An aspartate on a loop, set between a phenylalanine and a leucine, was the most distinctive residue of this site on an AMP-binding enzyme from Actinomycetes. The binder was a nanobody of 120 residues. Every structure and binding outcome described here came from prediction, and none was measured.

Target sequence: MVHLGRLDHQVKVRGYRVELGEIEAALRAHPGVVDAVVLAIPGDDGEVELVAACTGEVGDTDEVLTALSARLPAYMVPRTVAAFDLLPLNQNGKVDRKALGATLAGAVR

Starting nanobody: QVQLQESGGGLVQPGGSLRLSCAASGLDFSMYRASWYRQAPGKERELVATTRSSSGSTQYADSVKGRFTISRDNAKNTVSLQMNSLKPEDTAVYYCNLGLNVTRRRIDYWGQGTQVTVSS

Backbone model:
Amino acid sequence: MVHLGRLDHQVKVRGYRVELGEIEAALRAHPGVVDAVVLAIPGDDGEVELVAACTGEVGDTDEVLTALSARLPAYMVPRTVAAFDLLPLNQNGKVDRKALGATLAGAVR
Amino acid sequence: QVQLQESGGGLVQPGGSLRLSCAASGLDFSMYRASWYRQAPGKERELVATTRSSSGSTQYADSVKGRFTISRDNAKNTVSLQMNSLKPEDTAVYYCNLGLNVTRRRIDYWGQGTQVTVSS
């Protein structure tokens, strides 16, 4: 089951209320990142896992994750960062979070 | 399931042209960087050309600049390589590649390859 979006993009991670937009803003502040989306997906243990997608001239995604770790509390740091060429869009021109979630779920596992 | 199918390889004389094509299925093609690689006998696989959806930017190995043109059609899930002014040293198996960088790994999909032979 993939948790795609919420009314206010808030999720609970290990008892903390997390604003996904705050993580997305931190990603967009990273050099080379143009766009960023963070999703909450179920992990193997029933806990929510945060996964991030970004676009732009992003070099090493390990460096992106390291930079996030230095700026954010541990519970807000995504488990995975994936650099896409384009994010999938729906007919309204917005990120298709369902399609993105399906791809990210495969990439995480 | 993801599948990449190359076509367009063959035997050609020096100075000739070929157009390679790669059709992708089972994924959203626009999300991935698309590339052509080649491997000649006894050599390591090398990047020939790459193209990105977002910028339309292209990159080429120095040995093929000005002779090869990569293009992609995201609507048809295809990437092509127009190969002009072919030389014997262009002889290799050419592979289609779609790539995605993920932390601590890369996700790469590869075709089976298509043989290009340039000889008199």
């Amino acid at each position: 089951m993939v948790h795609l979006g919420r009314l206010d993009h808030q999720v609970k991670v290990r008892g903390y209320r997390v604003e996904l937009g705050e993580i997305e803003a931190a990603l967009r502040a990273h050099p080379g990142v143009v766009d960023a989306v963070v999703l909450a997906i179920p992990g193997d243990d029933g806990e929510v896992e945060l996964v991030a997608a970004c676009t732009g001239e992003v070099g090493d995604t390990d460096e992106v994750l390291t930079a996030l770790s230095a700026r954010l509390p541990a519970y807000m740091v995504p488990r995975t960062v994936a650099a896409f060429d384009l994010l999938p869009l729906n007919q309204n021109g917005k990120v298709d979070r369902k399609a993105l979630g399906a791809t990210l779920a495969g990439a995480v596992r | 399931q993801v599948q990449l199918q190359e076509s367009g390889g063959g035997l050609v004389q020096p100075g000739g042209s070929l157009r390679l094509s790669c059709a992708a299925s089972g994924l959203d093609f626009s999300m991935y960087r698309a590339s052509w690689y080649r491997q000649a006998p006894g050599k390591e696989r090398e990047l020939v050309a790459t193209t990105r959806s977002s910028s339309g930017s292209t990159q080429y190995a120095d040995s093929v600049k000005g002779r090869f043109t990569i293009s992609r059609d995201n609507a048809k899930n295809t990437v092509s390589l127009q190969m002009n002014s072919l030389k014997p040293e262009d002889t290799a198996v050419y592979y289609c590649n779609l790539g995605l960088n993920v932390t601590r790994r890369r996700i790469d999909y590869w075709g089976q390859g298509t043989q290009v032979t340039v000889s008199s």

Residues are numbered sequentially along each chain, without an antibody numbering scheme. In the starting model, the aspartate, target Asp85, formed salt bridges with the nanobody's Arg52 in CDR2 and Arg72 in the framework. CDR3 ran along the target strand from Val81 to Phe84 and reached helices on either side. Each mutant was compared with the parent, meaning the best design so far, and all mutations were in the nanobody.

The first mutant was Ser54Pro/Leu100Arg. Ser54 in CDR2 had rested against target Leu86, and Leu100 in CDR3 against target Phe84. The pair was predicted to weaken binding. Both new residues kept those partners, but the binder's Met31 lost touch with target Thr103. A charge beside a hydrophobic patch or a stiffened CDR2 could have been responsible.

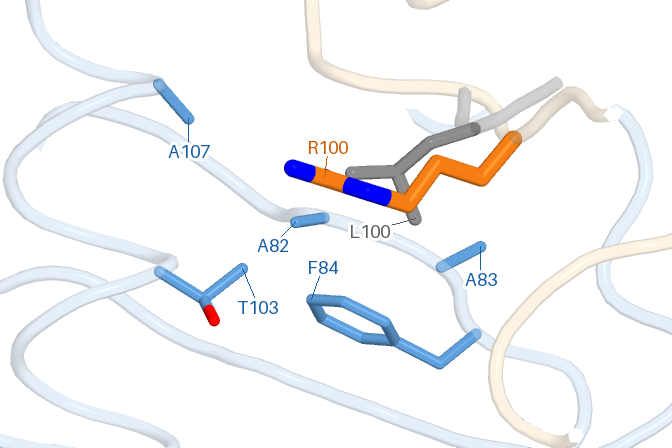
Leu100Arg near target Ala82, Phe84 and Ala107, with the old side chain in gray, the new one in orange and target residues in blue. Each close-up shows one of several predicted models, with close polar atoms joined by dashes; the text goes by what most predictions agree on, which may be fewer bonds.

Ile107Phe changed a CDR3 residue that lay against Ala107 of a target helix. It was predicted to be beneficial and became the parent. Phenylalanine met the same alanine, perhaps covering it better with its flat ring, although the binder's Ser30 lost a backbone hydrogen bond to target Leu86.

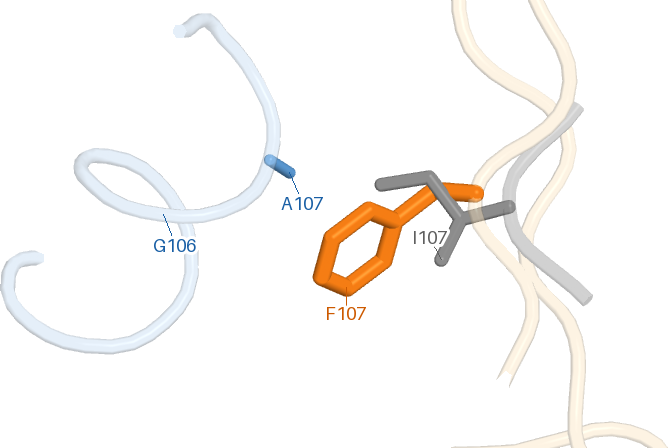
Ile107Phe beside target Gly106 and Ala107.

Met31Phe/Ser53Thr came next. Met31 in CDR1 had touched target Phe84, Pro88 and Thr103, while Ser53 in CDR2 sat against target Asp85 and Leu86. The prediction was a large weakening of binding. Thr53 retained serine's contacts, but Phe31 left target Phe84 and Thr103 for Leu86 and Leu87. A rigid ring may have fitted less well than flexible methionine, though threonine's branch could also have mattered.

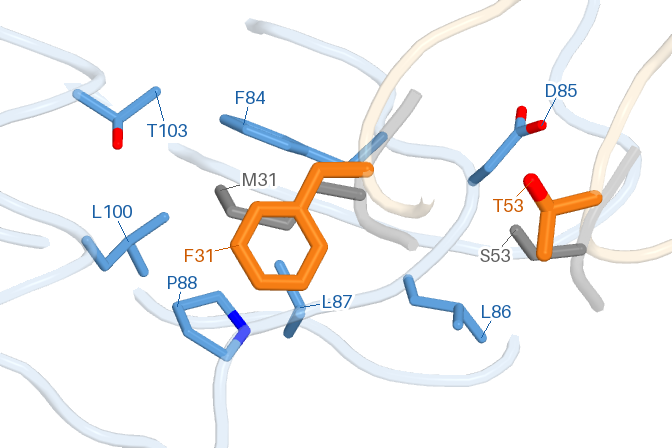
Met31Phe/Ser53Thr with target Phe84, Asp85, Leu86 and Pro88.

Thr51Arg altered a CDR2 residue that only grazed target Asp85. It was predicted to be neutral, and the parent was kept. Arginine formed no salt bridge, suggesting that a positive charge needed the right placement to use the aspartate.

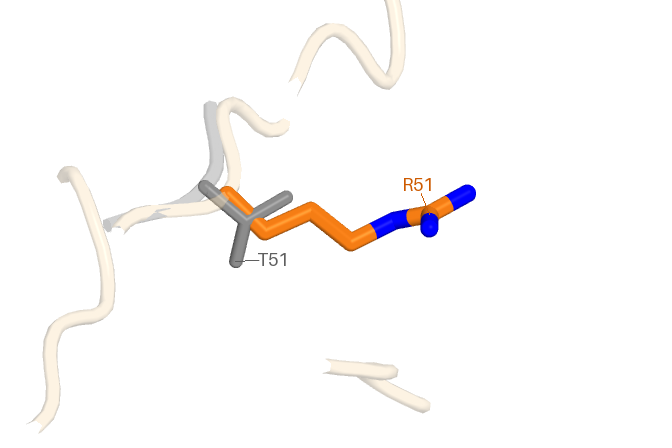
Thr51Arg, with no target residue close enough to be drawn.

In Ser30Tyr/Met31Lys, CDR1 gave up a serine at the fringe of target Asp85 and Leu86, along with the methionine lying on target Phe84 and Pro88. This was predicted to be severely damaging. The mutant could not be placed reliably on the target, so its contacts were unknown. Charging a hydrophobic contact was one plausible cause, and tyrosine's bulk another.

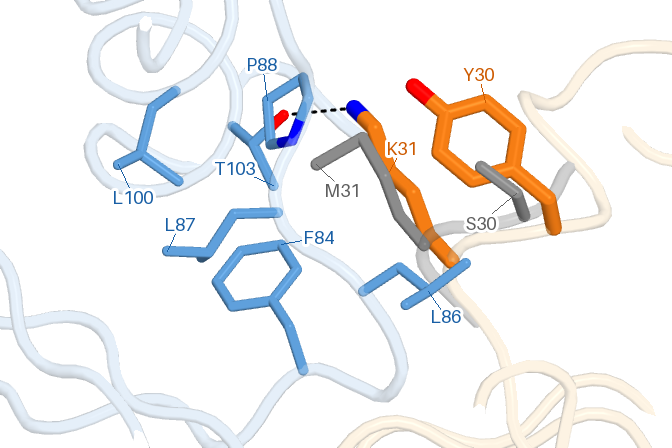
Ser30Tyr/Met31Lys with target Phe84, Leu86 and Pro88.

Ser30Gly removed that same peripheral serine side chain. The change was predicted to be tolerated, without gain, and was not adopted. Glycine made a backbone hydrogen bond to target Leu86, and the serine hydroxyl appeared dispensable.

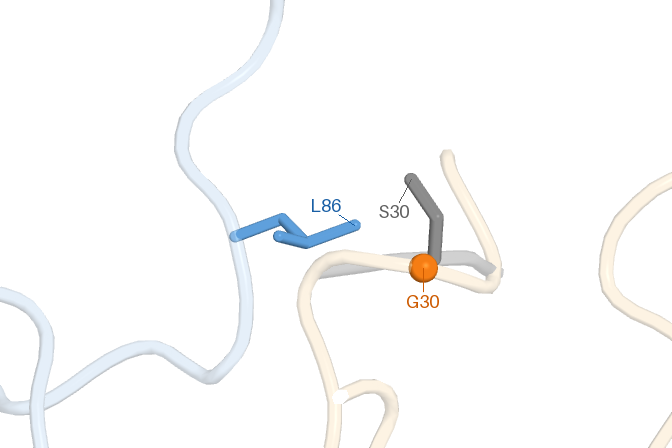
Ser30Gly beside target Leu86.

Phe107Arg replaced the ring lying against target Ala107 and was predicted to weaken binding. Arginine still reached the alanine but gained no polar partner, so a charged group probably suited this nonpolar spot less well.

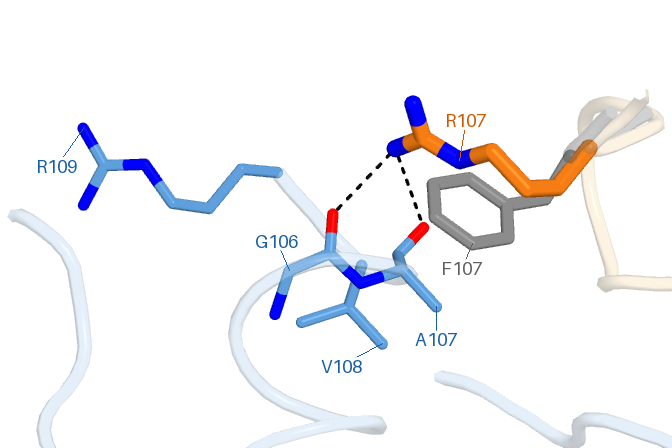
Phe107Arg with target Gly106, Ala107, Val108 and Arg109.

Leu100Tyr/Asn101Pro changed CDR3 where it followed the target strand. Leu100 had touched target Phe84, and Asn101 had paired its backbone with target Ala83. Predicted to be advantageous, this mutant became the parent. Tyr100 spanned target Ala82 and Phe84, while Pro101 kept the backbone bond and nestled against target Thr61 and Ala83. The binder's Arg33 also gained a salt bridge to target Asp85. A broader aromatic surface and a more rigid loop may both have helped.

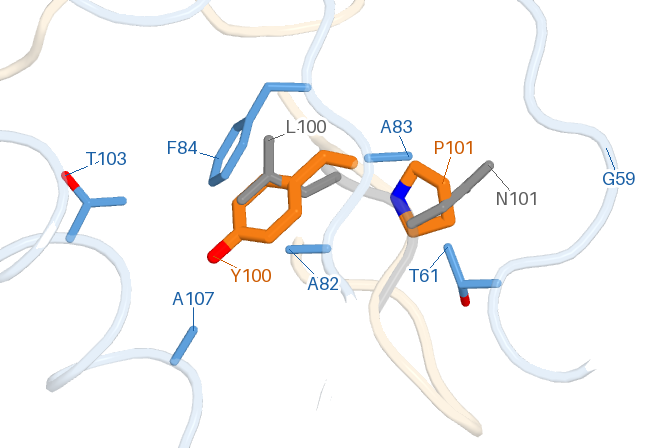
Leu100Tyr/Asn101Pro with target Thr61, Ala82, Ala83 and Phe84.

Arg104Pro affected a CDR3 residue whose backbone had hydrogen-bonded to target Asp62. It was predicted to be strongly deleterious. Pro104 hardly reached the target, and the binder lost the Arg33 salt bridge as well as contacts from Pro101 and Thr103. Proline lacks an amide hydrogen and restricts the backbone, either of which could have unsettled the loop.

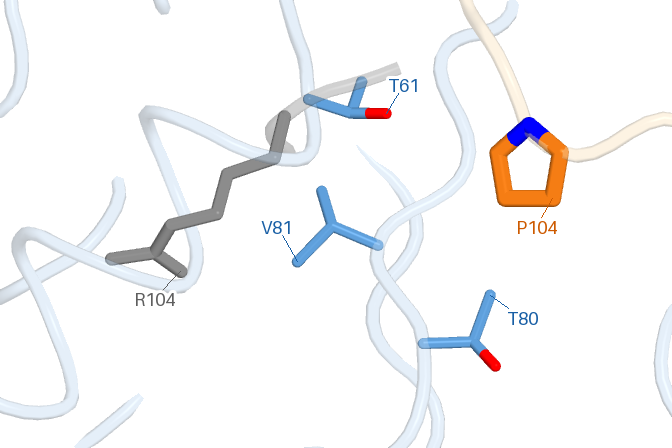
Arg104Pro near target Thr61, Thr80 and Val81, with the old binder laid onto the new pose.

Tyr100Leu/Val102Gly shrank CDR3 side chains that both touched target Ala82, the tyrosine also covering Phe84. Binding was predicted to weaken sharply. Leu100 lay on target Ala83 and Phe84, and Gly102 made a backbone bond to target Thr61, but Pro101 lost its bond to target Ala83. Less nonpolar surface and a looser loop probably disturbed the pairing with the strand.

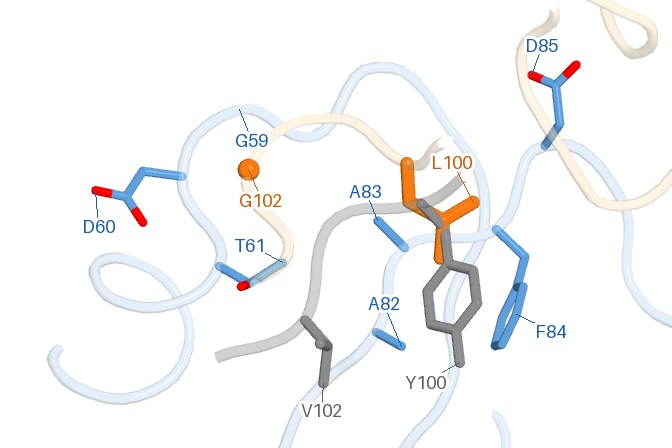
Tyr100Leu/Val102Gly with target Thr61, Ala82, Ala83 and Phe84.

Tyr100Ser took the ring away from target Ala82 and Phe84 with no other mutation. It was predicted to be damaging. Serine stayed against Phe84 and hydrogen-bonded to the backbone of target Ala83, but that apparently did not repay the lost cover over Ala82.

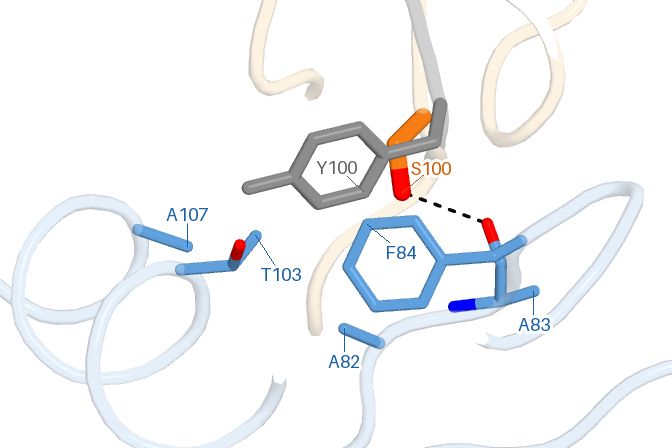
Tyr100Ser with target Ala82, Ala83 and Phe84.

Ser53Asn/Tyr100Gly changed the serine against target Asp85 together with the tyrosine on the target strand. The combination was predicted to be highly deleterious. Gly100 made almost no contact, and although Asn53 kept a backbone hydrogen bond with Asp85, the binder's Arg33 and Arg52 lost their salt bridges to it. Both parts of the interface seemed to suffer, and the blame could not be divided.

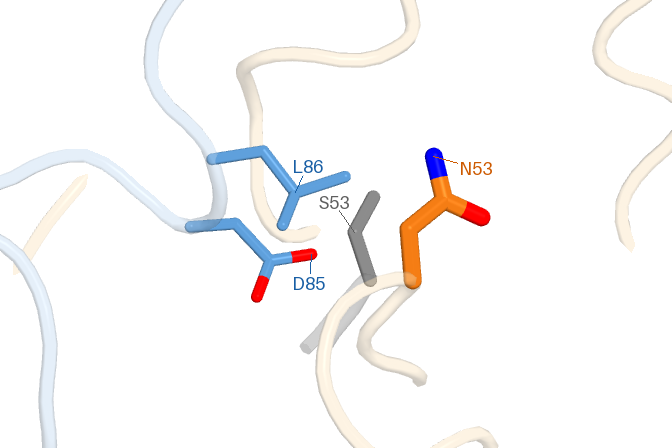
Ser53Asn beside target Asp85 and Leu86.

Ser53Ala/Phe107Tyr removed a hydroxyl next to target Asp85 and added one to the ring on target Ala107. It was predicted to weaken binding greatly. Both new residues kept the old partners, so the contacts did not explain the loss.

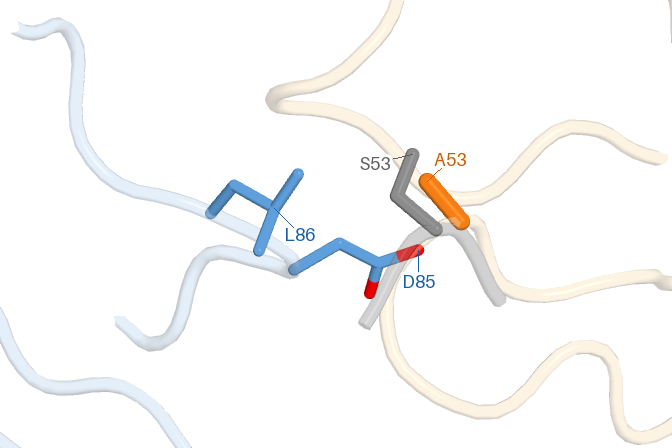
Ser53Ala beside target Asp85 and Leu86.

Val102Leu/Thr103Val altered the middle of CDR3. Val102 had touched target Ala82, while the binder's Thr103 lay against target Leu65 and Thr80 and hydrogen-bonded to Thr61 and Val81. The pair was predicted to strengthen binding and was carried forward. Leu102 stayed on Ala82 and added a backbone bond to Thr61. Val103 kept the backbone bonds and fitted among target Thr61, Asp62, Leu65, Thr80 and Val81. Swapping a hydroxyl for a methyl plausibly suited this partly nonpolar pocket, though neither mutation was tested alone.

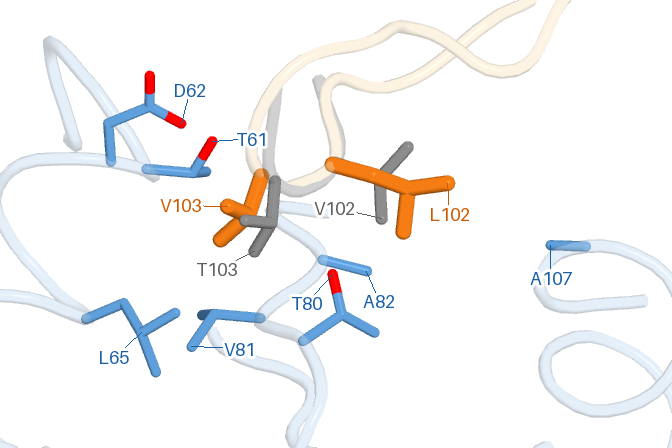
Val102Leu/Thr103Val with target Thr61, Asp62, Leu65, Thr80, Val81 and Ala82.

Tyr32Ile/Ser53Gln replaced a CDR1 tyrosine that skimmed target Phe84, Asp85 and Thr103, and the serine against target Asp85 and Leu86. The result was predicted to be very damaging, and no dependable binding arrangement emerged. Glutamine may have crowded the aspartate, or the tyrosine may have been supporting the binder's loops.

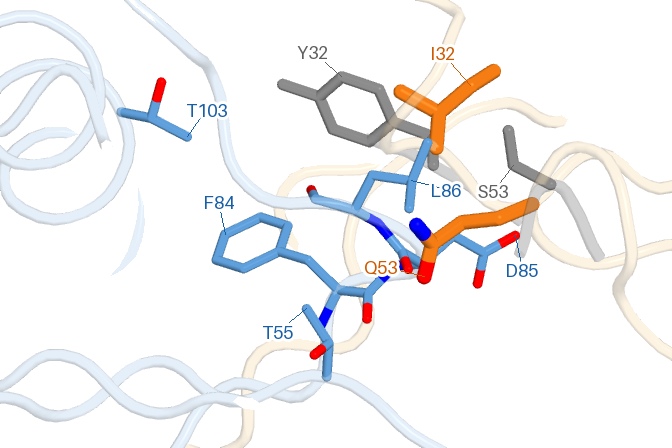
Tyr32Ile/Ser53Gln with target Phe84, Asp85 and Leu86, the mutant laid onto the parent's pose.

Tyr100Met/Val103Tyr exchanged the ring on target Ala82 and Phe84 and the valine in the pocket beside target Leu65. It was predicted to be deleterious. Met100 kept both partners, whereas Tyr103 no longer fitted against target Thr61 and Val81. The pocket may have been too small for a ring, although losing Tyr100 could also have accounted for the result.

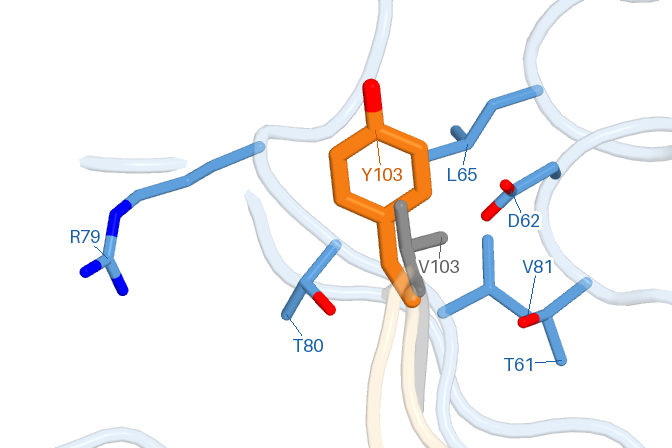
Val103Tyr with target Thr61, Asp62, Leu65, Thr80 and Val81.

Pro101Trp replaced the proline tucked against target Thr61 and Ala83. Much weaker binding was predicted. Tryptophan kept the backbone bond to Ala83 but lost the snug contacts, and the binder's Arg33 and Arg72 lost their salt bridges to target Asp85. Added bulk or lost rigidity probably disturbed the fit well beyond CDR3.

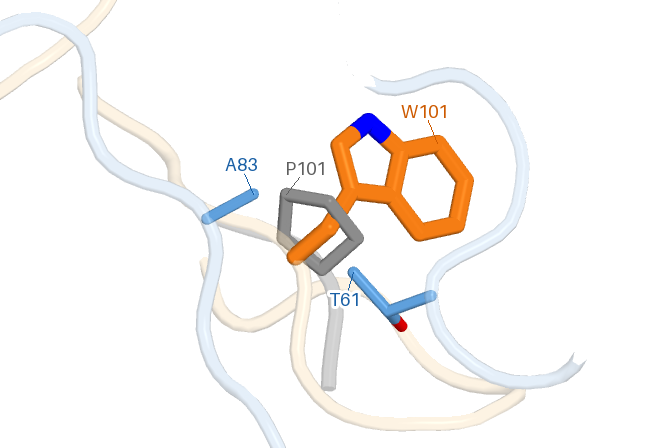
Pro101Trp beside target Thr61 and Ala83.

Tyr100Leu, alone this time, restored the starting residue over target Ala82 and Phe84. It was predicted to be strongly damaging. Leucine reached both residues, but Pro101 lost contact with target Thr61. This showed that tyrosine itself mattered in this parent, perhaps by seating the loop. Serine had cost less in an earlier parent, so size alone was an unlikely explanation.

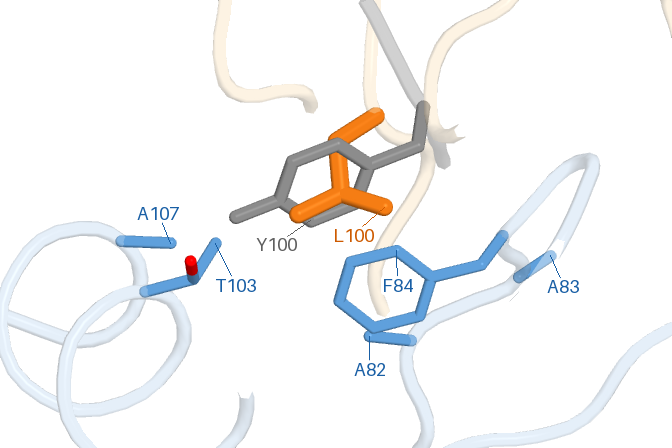
Tyr100Leu with target Ala82, Ala83 and Phe84.

Tyr32Phe/Leu102Lys changed the tyrosine at the edge of target Phe84 and the leucine that lay on target Ala82 and bonded to Thr61. Binding was predicted to weaken substantially. The nanobody shifted, bringing Phe32 onto target Phe84 and leaving Lys102 only faintly in touch with target Asp60, while the Arg33 and Arg72 salt bridges disappeared. Lysine may have been a poor cover for the strand, though the lost hydroxyl could have contributed.

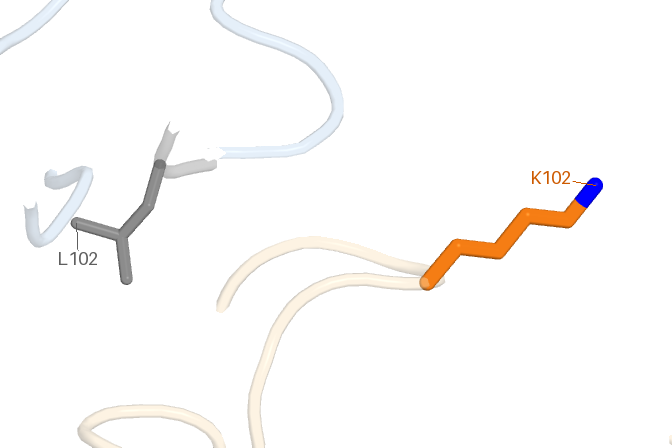
Leu102Lys, with the old binder laid onto the new pose and no target residue close enough to be drawn.

The best design was therefore the parent carrying Leu100Tyr/Asn101Pro/Val102Leu/Thr103Val/Ile107Phe, all in CDR3. It was predicted to bind far better than the starting nanobody, with a confidently modelled interface.

Final nanobody: QVQLQESGGGLVQPGGSLRLSCAASGLDFSMYRASWYRQAPGKERELVATTRSSSGSTQYADSVKGRFTISRDNAKNTVSLQMNSLKPEDTAVYYCNLGYPLVRRRFDYWGQGTQVTVSS

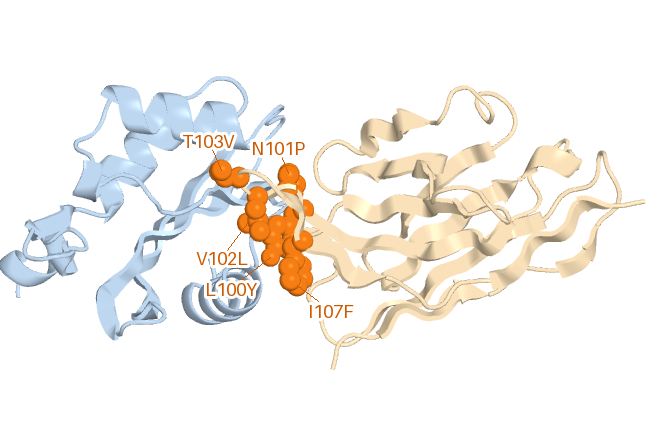
The final complex, with the target in pale blue, the binder in pale orange and side chains that differ from the start as orange spheres.

The predictions favored a binder that surrounded target Asp85 with Arg33, Arg52 and Arg72, kept a small serine at position 53, and laid flexible Met31 across target Phe84 and Pro88. Along the target strand, they favored backbone hydrogen bonds combined with fitted, largely nonpolar side chains: Tyr100 over Ala82 and Phe84, Pro101 against Thr61 and Ala83, Leu102 on Ala82, and compact Val103 beside Leu65. Phenylalanine at binder position 107 suited target Ala107.

They disfavored replacing Tyr100, putting tryptophan at 101 or proline at 104, and placing a charge at 107. Mutants with a charge at 31, 100 or 102, a ring at 31 or 103, or any replacement of Ser53 also fared worse, though always alongside another mutation. Glycine at 30 and arginine at 51 were tolerated but offered no predicted gain.